# Substitutions in a minibinder against a Priestia YpoC-like protein

The binder covered a mostly helical surface of a YpoC-like domain-containing protein from Priestia. Tyrosine, valine and methionine formed a hydrophobic patch there, flanked by phenylalanines and charged side chains.

Target sequence: MKSIMVPQSFIHPLFYQEGDVVSSKSDLFYYDMMALLNEREERPWERGSETPFKVFQNEKEEMRELFRQRKKEDVKELMKSSIGQFITFLFWMNHSPVPGFQNFSDHVASLKIKPFNVTERLFFIMQKPNQYVSYMQLDELFTEANKQAKVNAIIKRK

Starting binder, 68 residues: SEEKIERLARLMLRIGMSREDVFLLVYDLRNDDPDDEEFKRQFLELFRRVFRRKGAIERFPEVEELFQ

Co-folded model of the target and the binder:
């Protein structure tokens, strides 16, 4: 099991603080950080993995239940994870690793397939992760991204 | 304003949103910073997309007023 220190470019208030260490394939951005550091590891974006979308779909009912119960801290933690999964899906469906958060808006703007206005919508969610409206927006973004990923796969096969 | 929130809630119900979803969204509006214009803008953008997808823009002129 290999551990790495989170690279500076992946430091972000929602995800990782300076000095954080990752060692599990289930840690957010694990594969993306390994690639950045030239570590030997899988590159799931080469195949356009649906895993982040499926993880989110499986967590939706738990998320709604936490909102019903007003469990703000649990909601926030699950939303941070779900936001990370969306970012992963967004880049991986474009066959690219998550590049980190330096110049993030520019990196998102350069993606060939993406939801409409994704940068503004994602930025809002990232600033207010414990609001129900942010969950609904995130669900919309996942749905839109998944539709575009599937249409793009069909076009490339022809 | 509370009046606008109530009107929005009624419209959400009329377009078929669940009572639970409406309650949770109204809770957001009532418990967020009233001066947060970006929150309000993104909230209304979400509803514009939802209303358009359900074809409600044409059926409910009140929806048009919410996005002005």
């Amino acid at each position: 099991m290999k551990s790495i220190m989170v690279p500076q470019s992946f430091i972000h208030p929602l995800f990782y603080q300076e000095g954080d260490v990752v060692s599990s394939k289930s840690d957010l951005f694990y594969y993306d950080m390994m690639a950045l550091l030239n570590e030997r590891e899988e590159r799931p974006w080469e195949r356009g993995s649906e895993t982040p979308f499926k993880v989110f779909q499986n967590e939706k009912e738990e998320m709604r239940e936490l909102f019903r119960q007003r469990k703000k801290e649990d909601v926030k933690e699950l939303m941070k994870s779900s936001i990370g999964q969306f970012i992963t899906f967004l880049f991986w469906m474009n066959h690219s690793p998550v590049p980190g958060f330096q110049n993030f808006s520019d990196h998102v703007a350069s993606l060939k397939i993406k939801p409409f206005n994704v940068t503004e919508r994602l930025f809002f969610i990232m600033q207010k992760p414990n609001q129900y409206v942010s969950y609904m927006q995130l669900d919309e973004l996942f749905t839109e991204a998944n539709k575009q990923a599937k249409v793009n796969a069909i076009i490339k096969r022809k | 304003s509370e009046e606008k929130i109530e009107r929005l809630a009624r419209l959400m119900l009329r377009i078929g949103m669940s009572r639970e979803d409406v309650f949770l969204l109204v809770y957001d509006l009532r418990n967020d910073d009233p001066d947060d214009e970006e929150f309000k803008r993104q909230f209304l953008e979400l509803f514009r997309r939802v209303f358009r997808r359900k074809g409600a823009i044409e059926r409910f002129p009140e929806v048009e007023e919410l996005f002005q």

The structures and binding effects described here were all computed, not measured.

The binder's second helix lay against target Phe67, Tyr132 and three arginines (Arg64, Arg68 and Arg70), while its third helix reached across target Phe124 and Val133 to Glu140. Each candidate was made from, and compared with, the best sequence so far, called the working design.

1. Tyr27 to Glu and Glu38 to Trp together increased predicted affinity. Tyr27 had rested against target Arg70, and the glutamate formed a salt bridge with it. Glu38 had only grazed target Phe124, whereas the broad tryptophan ring met Phe123, Phe124 and Gln127. Either change could have supplied the gain, and both entered the working design.

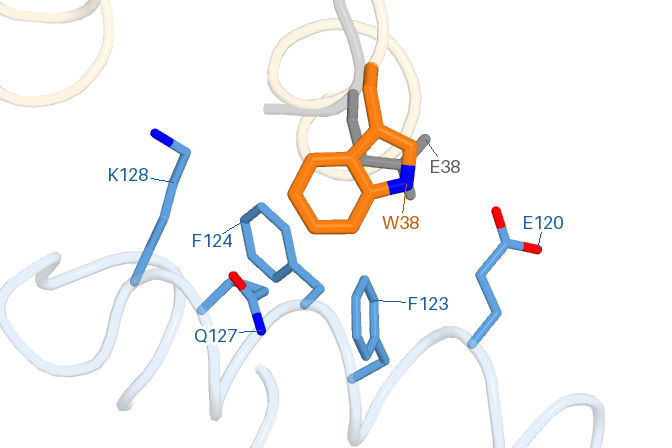
Binder Glu38 to Trp, with the old side chain gray, the new one orange and target residues including Phe123, Phe124 and Gln127 blue. These views use one predicted model apiece and draw its polar contacts as dashes; the text goes by what most predictions agree on, which may be fewer bonds.

2. Leu46 to Phe increased predicted affinity greatly. Leucine, on the third helix, had touched target Met136, Gln137 and Glu140. Phenylalanine kept these neighbors and also reached Val133, suggesting that its ring filled the hydrophobic patch more completely. Binder Arg49 also gained a salt bridge to target Glu140. The substitution was kept.

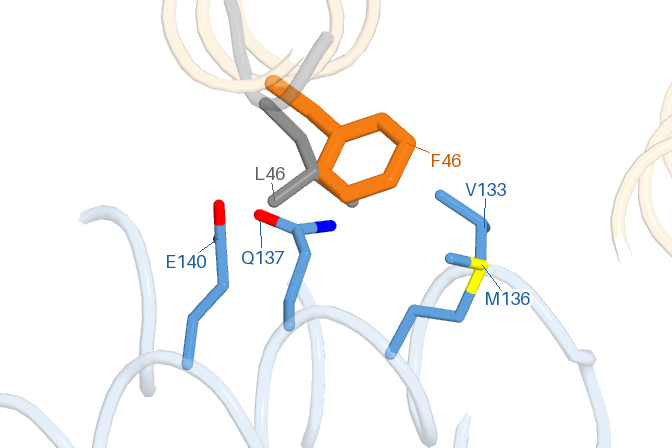
Binder Leu46 to Phe beside target Val133, Met136, Gln137 and Glu140.

3. With Leu25 to Met, Arg41 to Tyr and Gln42 to Val, the candidate was expected to be a much weaker binder. Methionine preserved leucine's contacts, and valine added one with target Val133. Tyrosine, however, exchanged a salt bridge to target Glu120 for a hydrogen bond and packing. Losing that charge pair may have contributed, and none of the three was kept.

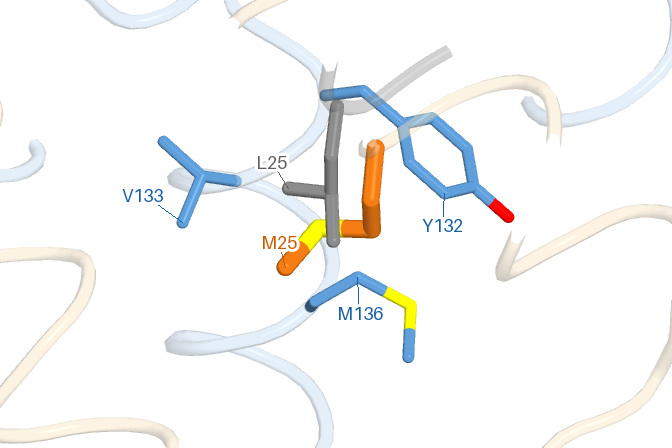
Binder Leu25 to Met beside target Tyr132, Val133 and Met136.

4. Leu24 to Phe, Trp38 to Glu and Phe47 to Leu raised predicted affinity. Phe24 retained leucine's contacts with target Phe67 and Tyr132 and extended to Arg68. Restoring Glu38 gave up aromatic packing and put a negative charge near target Glu120, while position 47 had no lasting target contact before or after. The larger ring at 24 was a plausible but unisolated cause. This candidate became the working design.

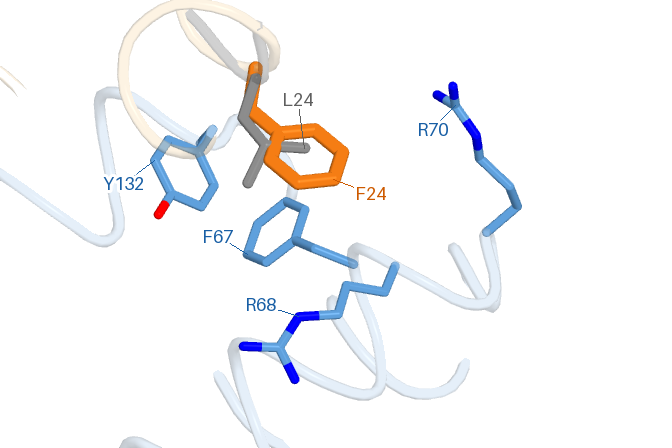
Binder Leu24 to Phe among target Phe67, Arg68, Arg70 and Tyr132.

5. Asp36 to Glu decreased predicted affinity. From a binder loop, aspartate had formed a salt bridge with target Lys128, but glutamate held no steady contact. Since the charge was unchanged, the extra methylene probably left the carboxylate poorly placed. Asp36 stayed.

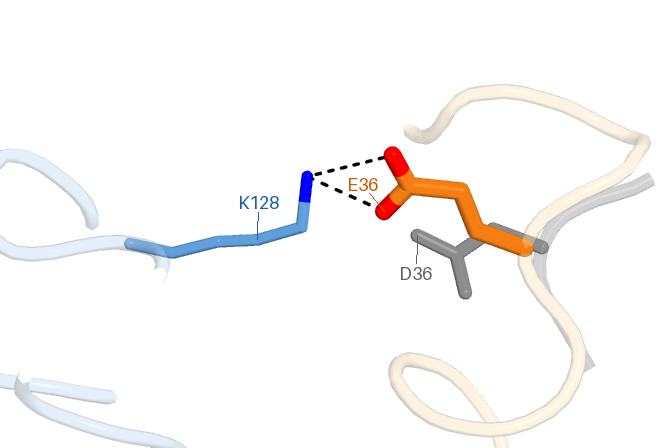
Binder Asp36 to Glu near target Lys128.

6. Combining Ser18 to Glu, Leu25 to Val and Phe39 to His lowered predicted affinity sharply. Loop position 18 engaged the target in neither form. The shorter Val25 kept target Met136 but lost Tyr132 and Val133, while His39 remained against target Phe124 and Lys128 and added hydrogen bonds to Gln127 and Gln131. Poorer coverage of the hydrophobic patch was one possible cause. The candidate was set aside.

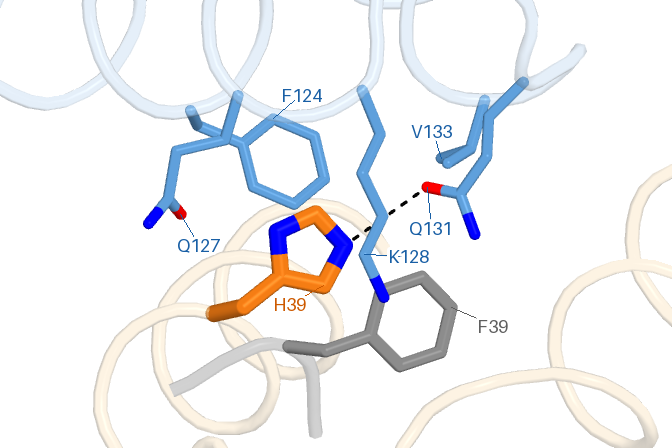
Binder Phe39 to His with target Phe124, Gln127, Lys128 and Gln131.

7. Phe24 to His with Phe46 to Val gave a binder expected to be weaker. Histidine no longer reached target Arg68, and valine lost target Met136 and Glu140. Both substitutions removed nonpolar surface, so either might have loosened the interface. The working design kept both phenylalanines.

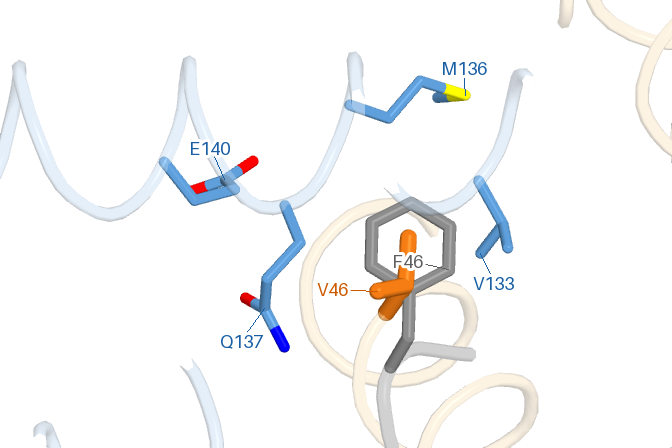
Binder Phe46 to Val beside target Val133, Met136, Gln137 and Glu140.

8. Asp21 to Glu and Asp28 to Ile caused a large decrease in predicted affinity. On the second helix, Asp21 had paired with target Arg64 and hydrogen-bonded to Tyr132, while Asp28 had bonded to the target backbone at Tyr132 and Val133. Isoleucine's side chain cannot make such bonds, but the candidate could not be placed reliably on the target, leaving its contacts unknown. It was dropped.

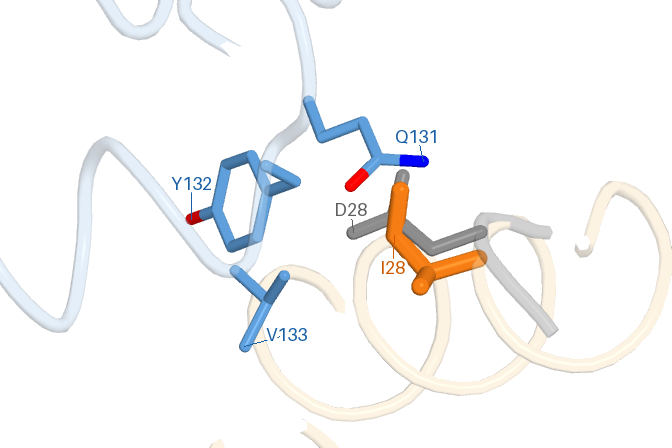
Binder Asp28 to Ile, overlaid on the working design's pose, with target Gln131, Tyr132 and Val133.

9. Phe39 to Asn left predicted affinity essentially unchanged. The smaller, polar residue lost contact with target Gln131 but still lay against Phe124 and Lys128, suggesting that this third-helix site did not require a ring. With no clear gain, Phe39 remained.

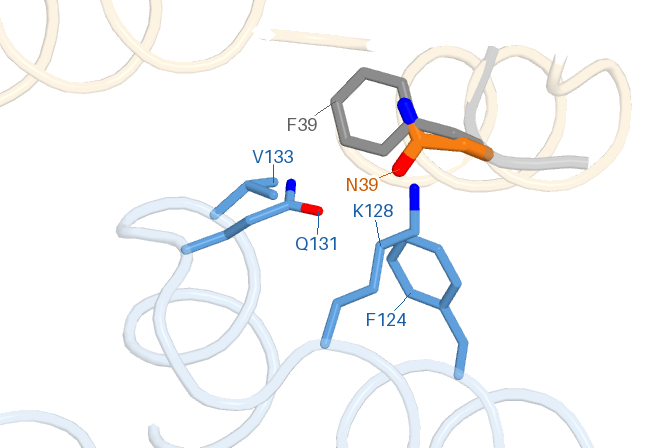
Binder Phe39 to Asn with target Phe124, Lys128, Gln131 and Val133.

10. The candidate carrying Asp21 to Tyr, Phe23 to Asp and Arg53 to Val was expected to bind far more weakly. Tyr21 still touched target Tyr132 and Met136 but lacked aspartate's salt bridge and hydrogen bond. Asp23 lost the packing against target Arg70, and Val53 lost the salt bridge to target Glu140. These losses could not be weighed separately, and none of the substitutions was adopted.

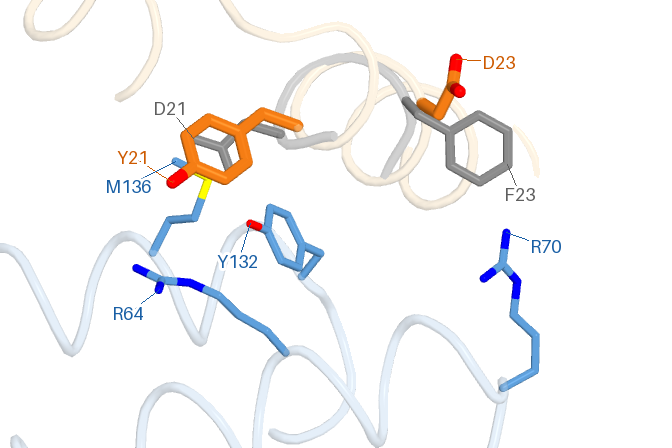
Binder Asp21 to Tyr and Phe23 to Asp with target Arg64, Arg70, Tyr132 and Met136.

11. Asp28 to Thr, made alone, decreased predicted affinity steeply. Threonine only brushed target Gln131, Tyr132 and Val133, and the backbone hydrogen bonds disappeared. The target passes from loop to helix here, and the exposed amide groups at a helix start suit a carboxylate. Threonine, short and neutral, probably could not serve them as well. Asp28 was retained.

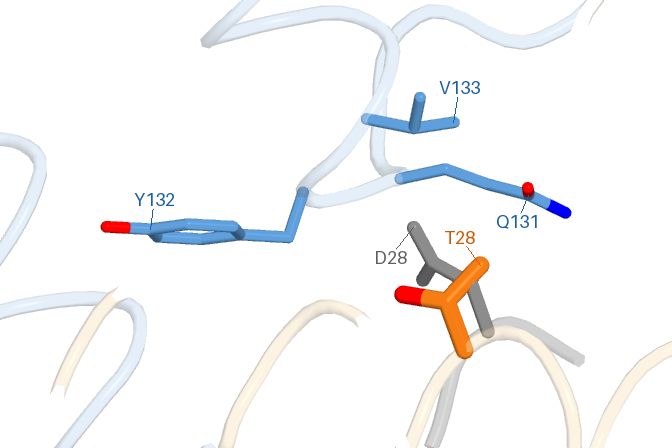
Binder Asp28 to Thr beside target Gln131, Tyr132 and Val133.

12. Asp21 to Tyr, Asp28 to Glu and Glu38 to Lys produced a much lower predicted affinity. Glu28 preserved the backbone hydrogen bonds, and Lys38 removed the like-charge pairing with target Glu120. Tyr21 again gave up the polar links to target Arg64 and Tyr132, which was the clearest loss, although the longer acid at 28 might also have carried a cost. The working design stood.

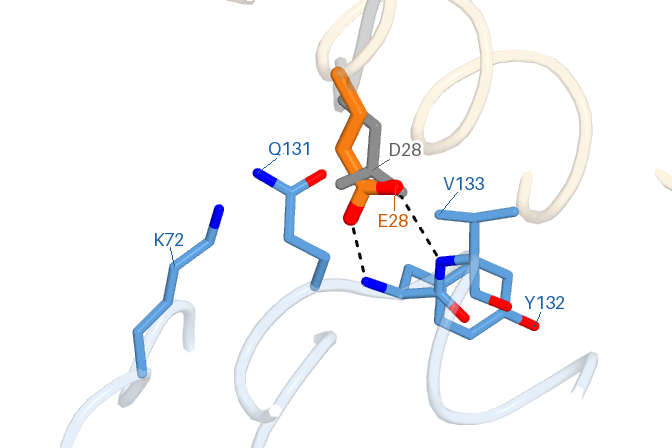
Binder Asp28 to Glu with target Lys72, Gln131, Tyr132 and Val133.

13. After Gln42 to Arg, Phe43 to Gln and Arg49 to Val, all on the third helix, predicted affinity fell greatly. Arg42 lacked glutamine's hydrogen bond to target Glu120, and Gln43 set a polar group where a ring had met target Val133. Val49 lost the contacts with target Arg121 and Glu140. Any of these could have mattered, and all were discarded.

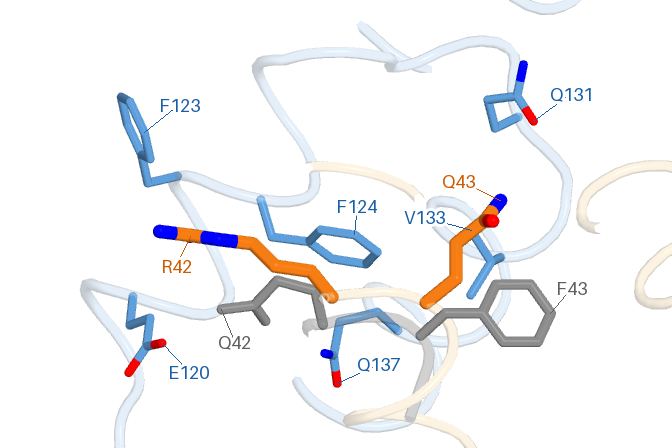
Binder Gln42 to Arg and Phe43 to Gln with target residues including Glu120, Phe124 and Val133.

14. Glu20 to Gln, Asp21 to Pro and Glu38 to Asp decreased predicted affinity. Gln20 traded salt bridges with target Arg64 and Arg68 for a hydrogen bond and packing with Arg68. Pro21 kept only aspartate's packing, and Asp38 scarcely met target Phe124. Removing two acids opposite the arginines probably reduced electrostatic attraction, though proline can also disturb a helix. Nothing was carried forward.

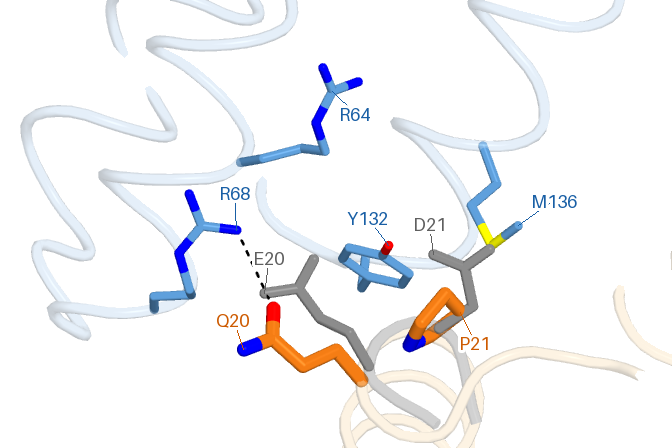
Binder Asp21 to Pro and Glu20 to Gln with target Arg64, Arg68, Tyr132 and Met136.

15. Phe24 to Val, Gln42 to His and Arg49 to Asp were together expected to make a much weaker binder. Val24 kept the same neighbors, but His42 lost the hydrogen bond to target Glu120 and Asp49 lost the salt bridge to target Glu140. Binder Glu27 and Asp28 also lost polar contacts, hinting at a wider disturbance. The candidate was rejected.

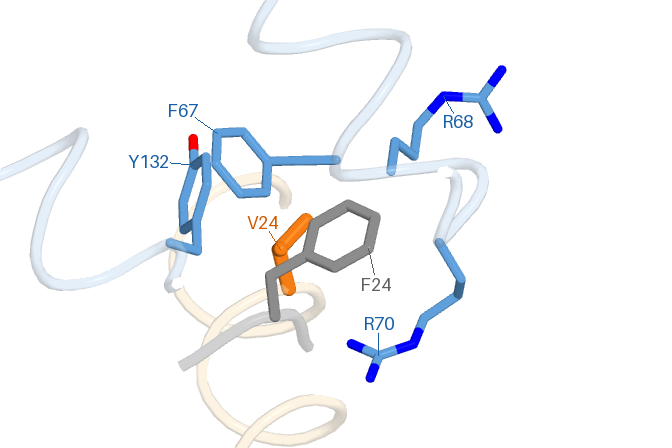
Binder Phe24 to Val among target Phe67, Arg68, Arg70 and Tyr132.

16. Arg49 to Tyr by itself brought a large drop in predicted affinity. Tyrosine touched target Glu140 and hydrogen-bonded to Glu144 but could not replace the salt bridge to Glu140. That pairing apparently outweighed the drawback of a positive charge near target Arg121, and its loss may have contributed to candidates 13 and 15. Arg49 stayed.

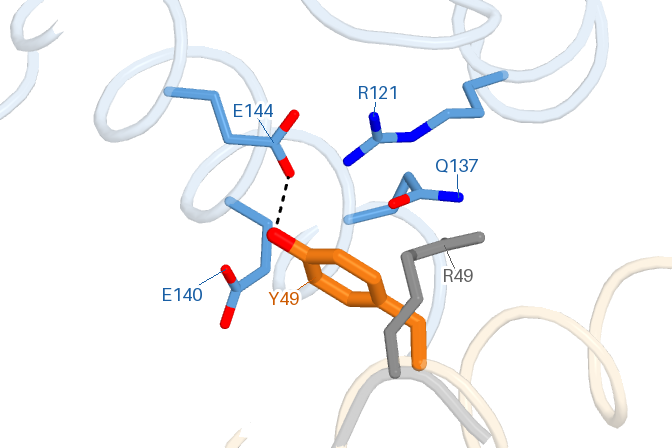
Binder Arg49 to Tyr with target Arg121, Gln137, Glu140 and Glu144.

17. Phe46 to Val, this time alone, lowered predicted affinity. As in candidate 7, valine touched target Val133 and Gln137 but fell short of Met136 and Glu140. Together with the leucine comparison, this suggested that the site favored a side chain broad enough to span the patch. Phe46 was kept.

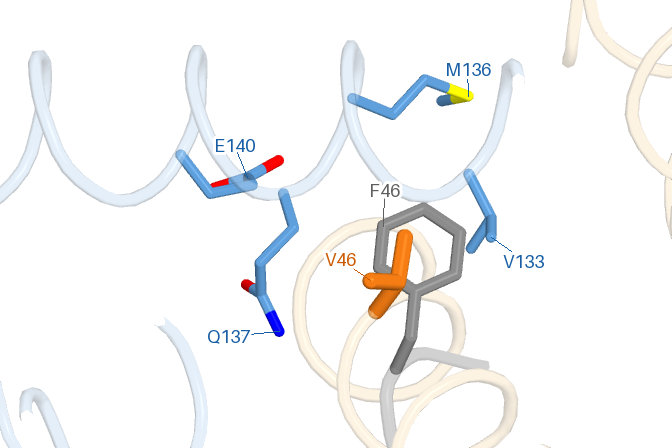
Binder Phe46 to Val with target Val133, Met136, Gln137 and Glu140.

Candidate 4 was the best design overall, with a predicted affinity far above that of the start and a confidently modelled interface. It carried Leu24 to Phe, Tyr27 to Glu, Leu46 to Phe and Phe47 to Leu, with position 38 back at glutamate.

Final sequence: SEEKIERLARLMLRIGMSREDVFFLVEDLRNDDPDDEEFKRQFLEFLRRVFRRKGAIERFPEVEELFQ

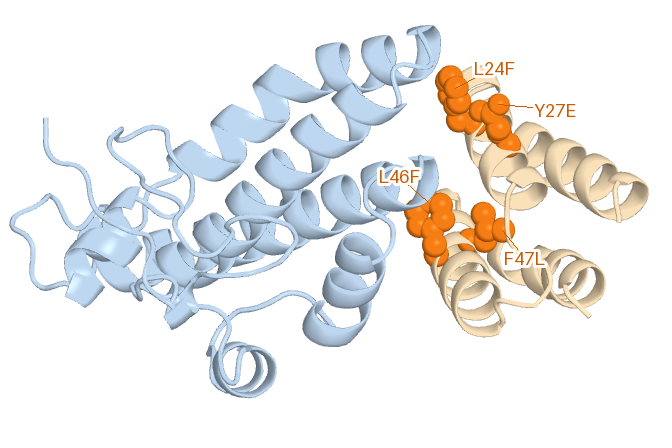
The final complex, with the target pale blue, the binder pale orange and side chains that differ from the start as orange spheres.

Against this target, the predictions favored hydrophobic coverage of Tyr132, Val133 and Met136, surrounded by well-placed charges. Single substitutions gave the firmest evidence: binder Phe46 on the hydrophobic patch, Asp28 at the target's exposed backbone, Arg49 opposite target Glu140 and Asp36 opposite target Lys128. Combined substitutions more tentatively supported binder Phe24 and Leu25 for packing, and acids at 20, 21 and 27 facing the target's arginines. Binder position 39 tolerated asparagine. The predictions disfavored smaller side chains at 46, removal of the carboxylate at 28 or the positive charge at 49, and even a one-carbon lengthening of the acid at 36.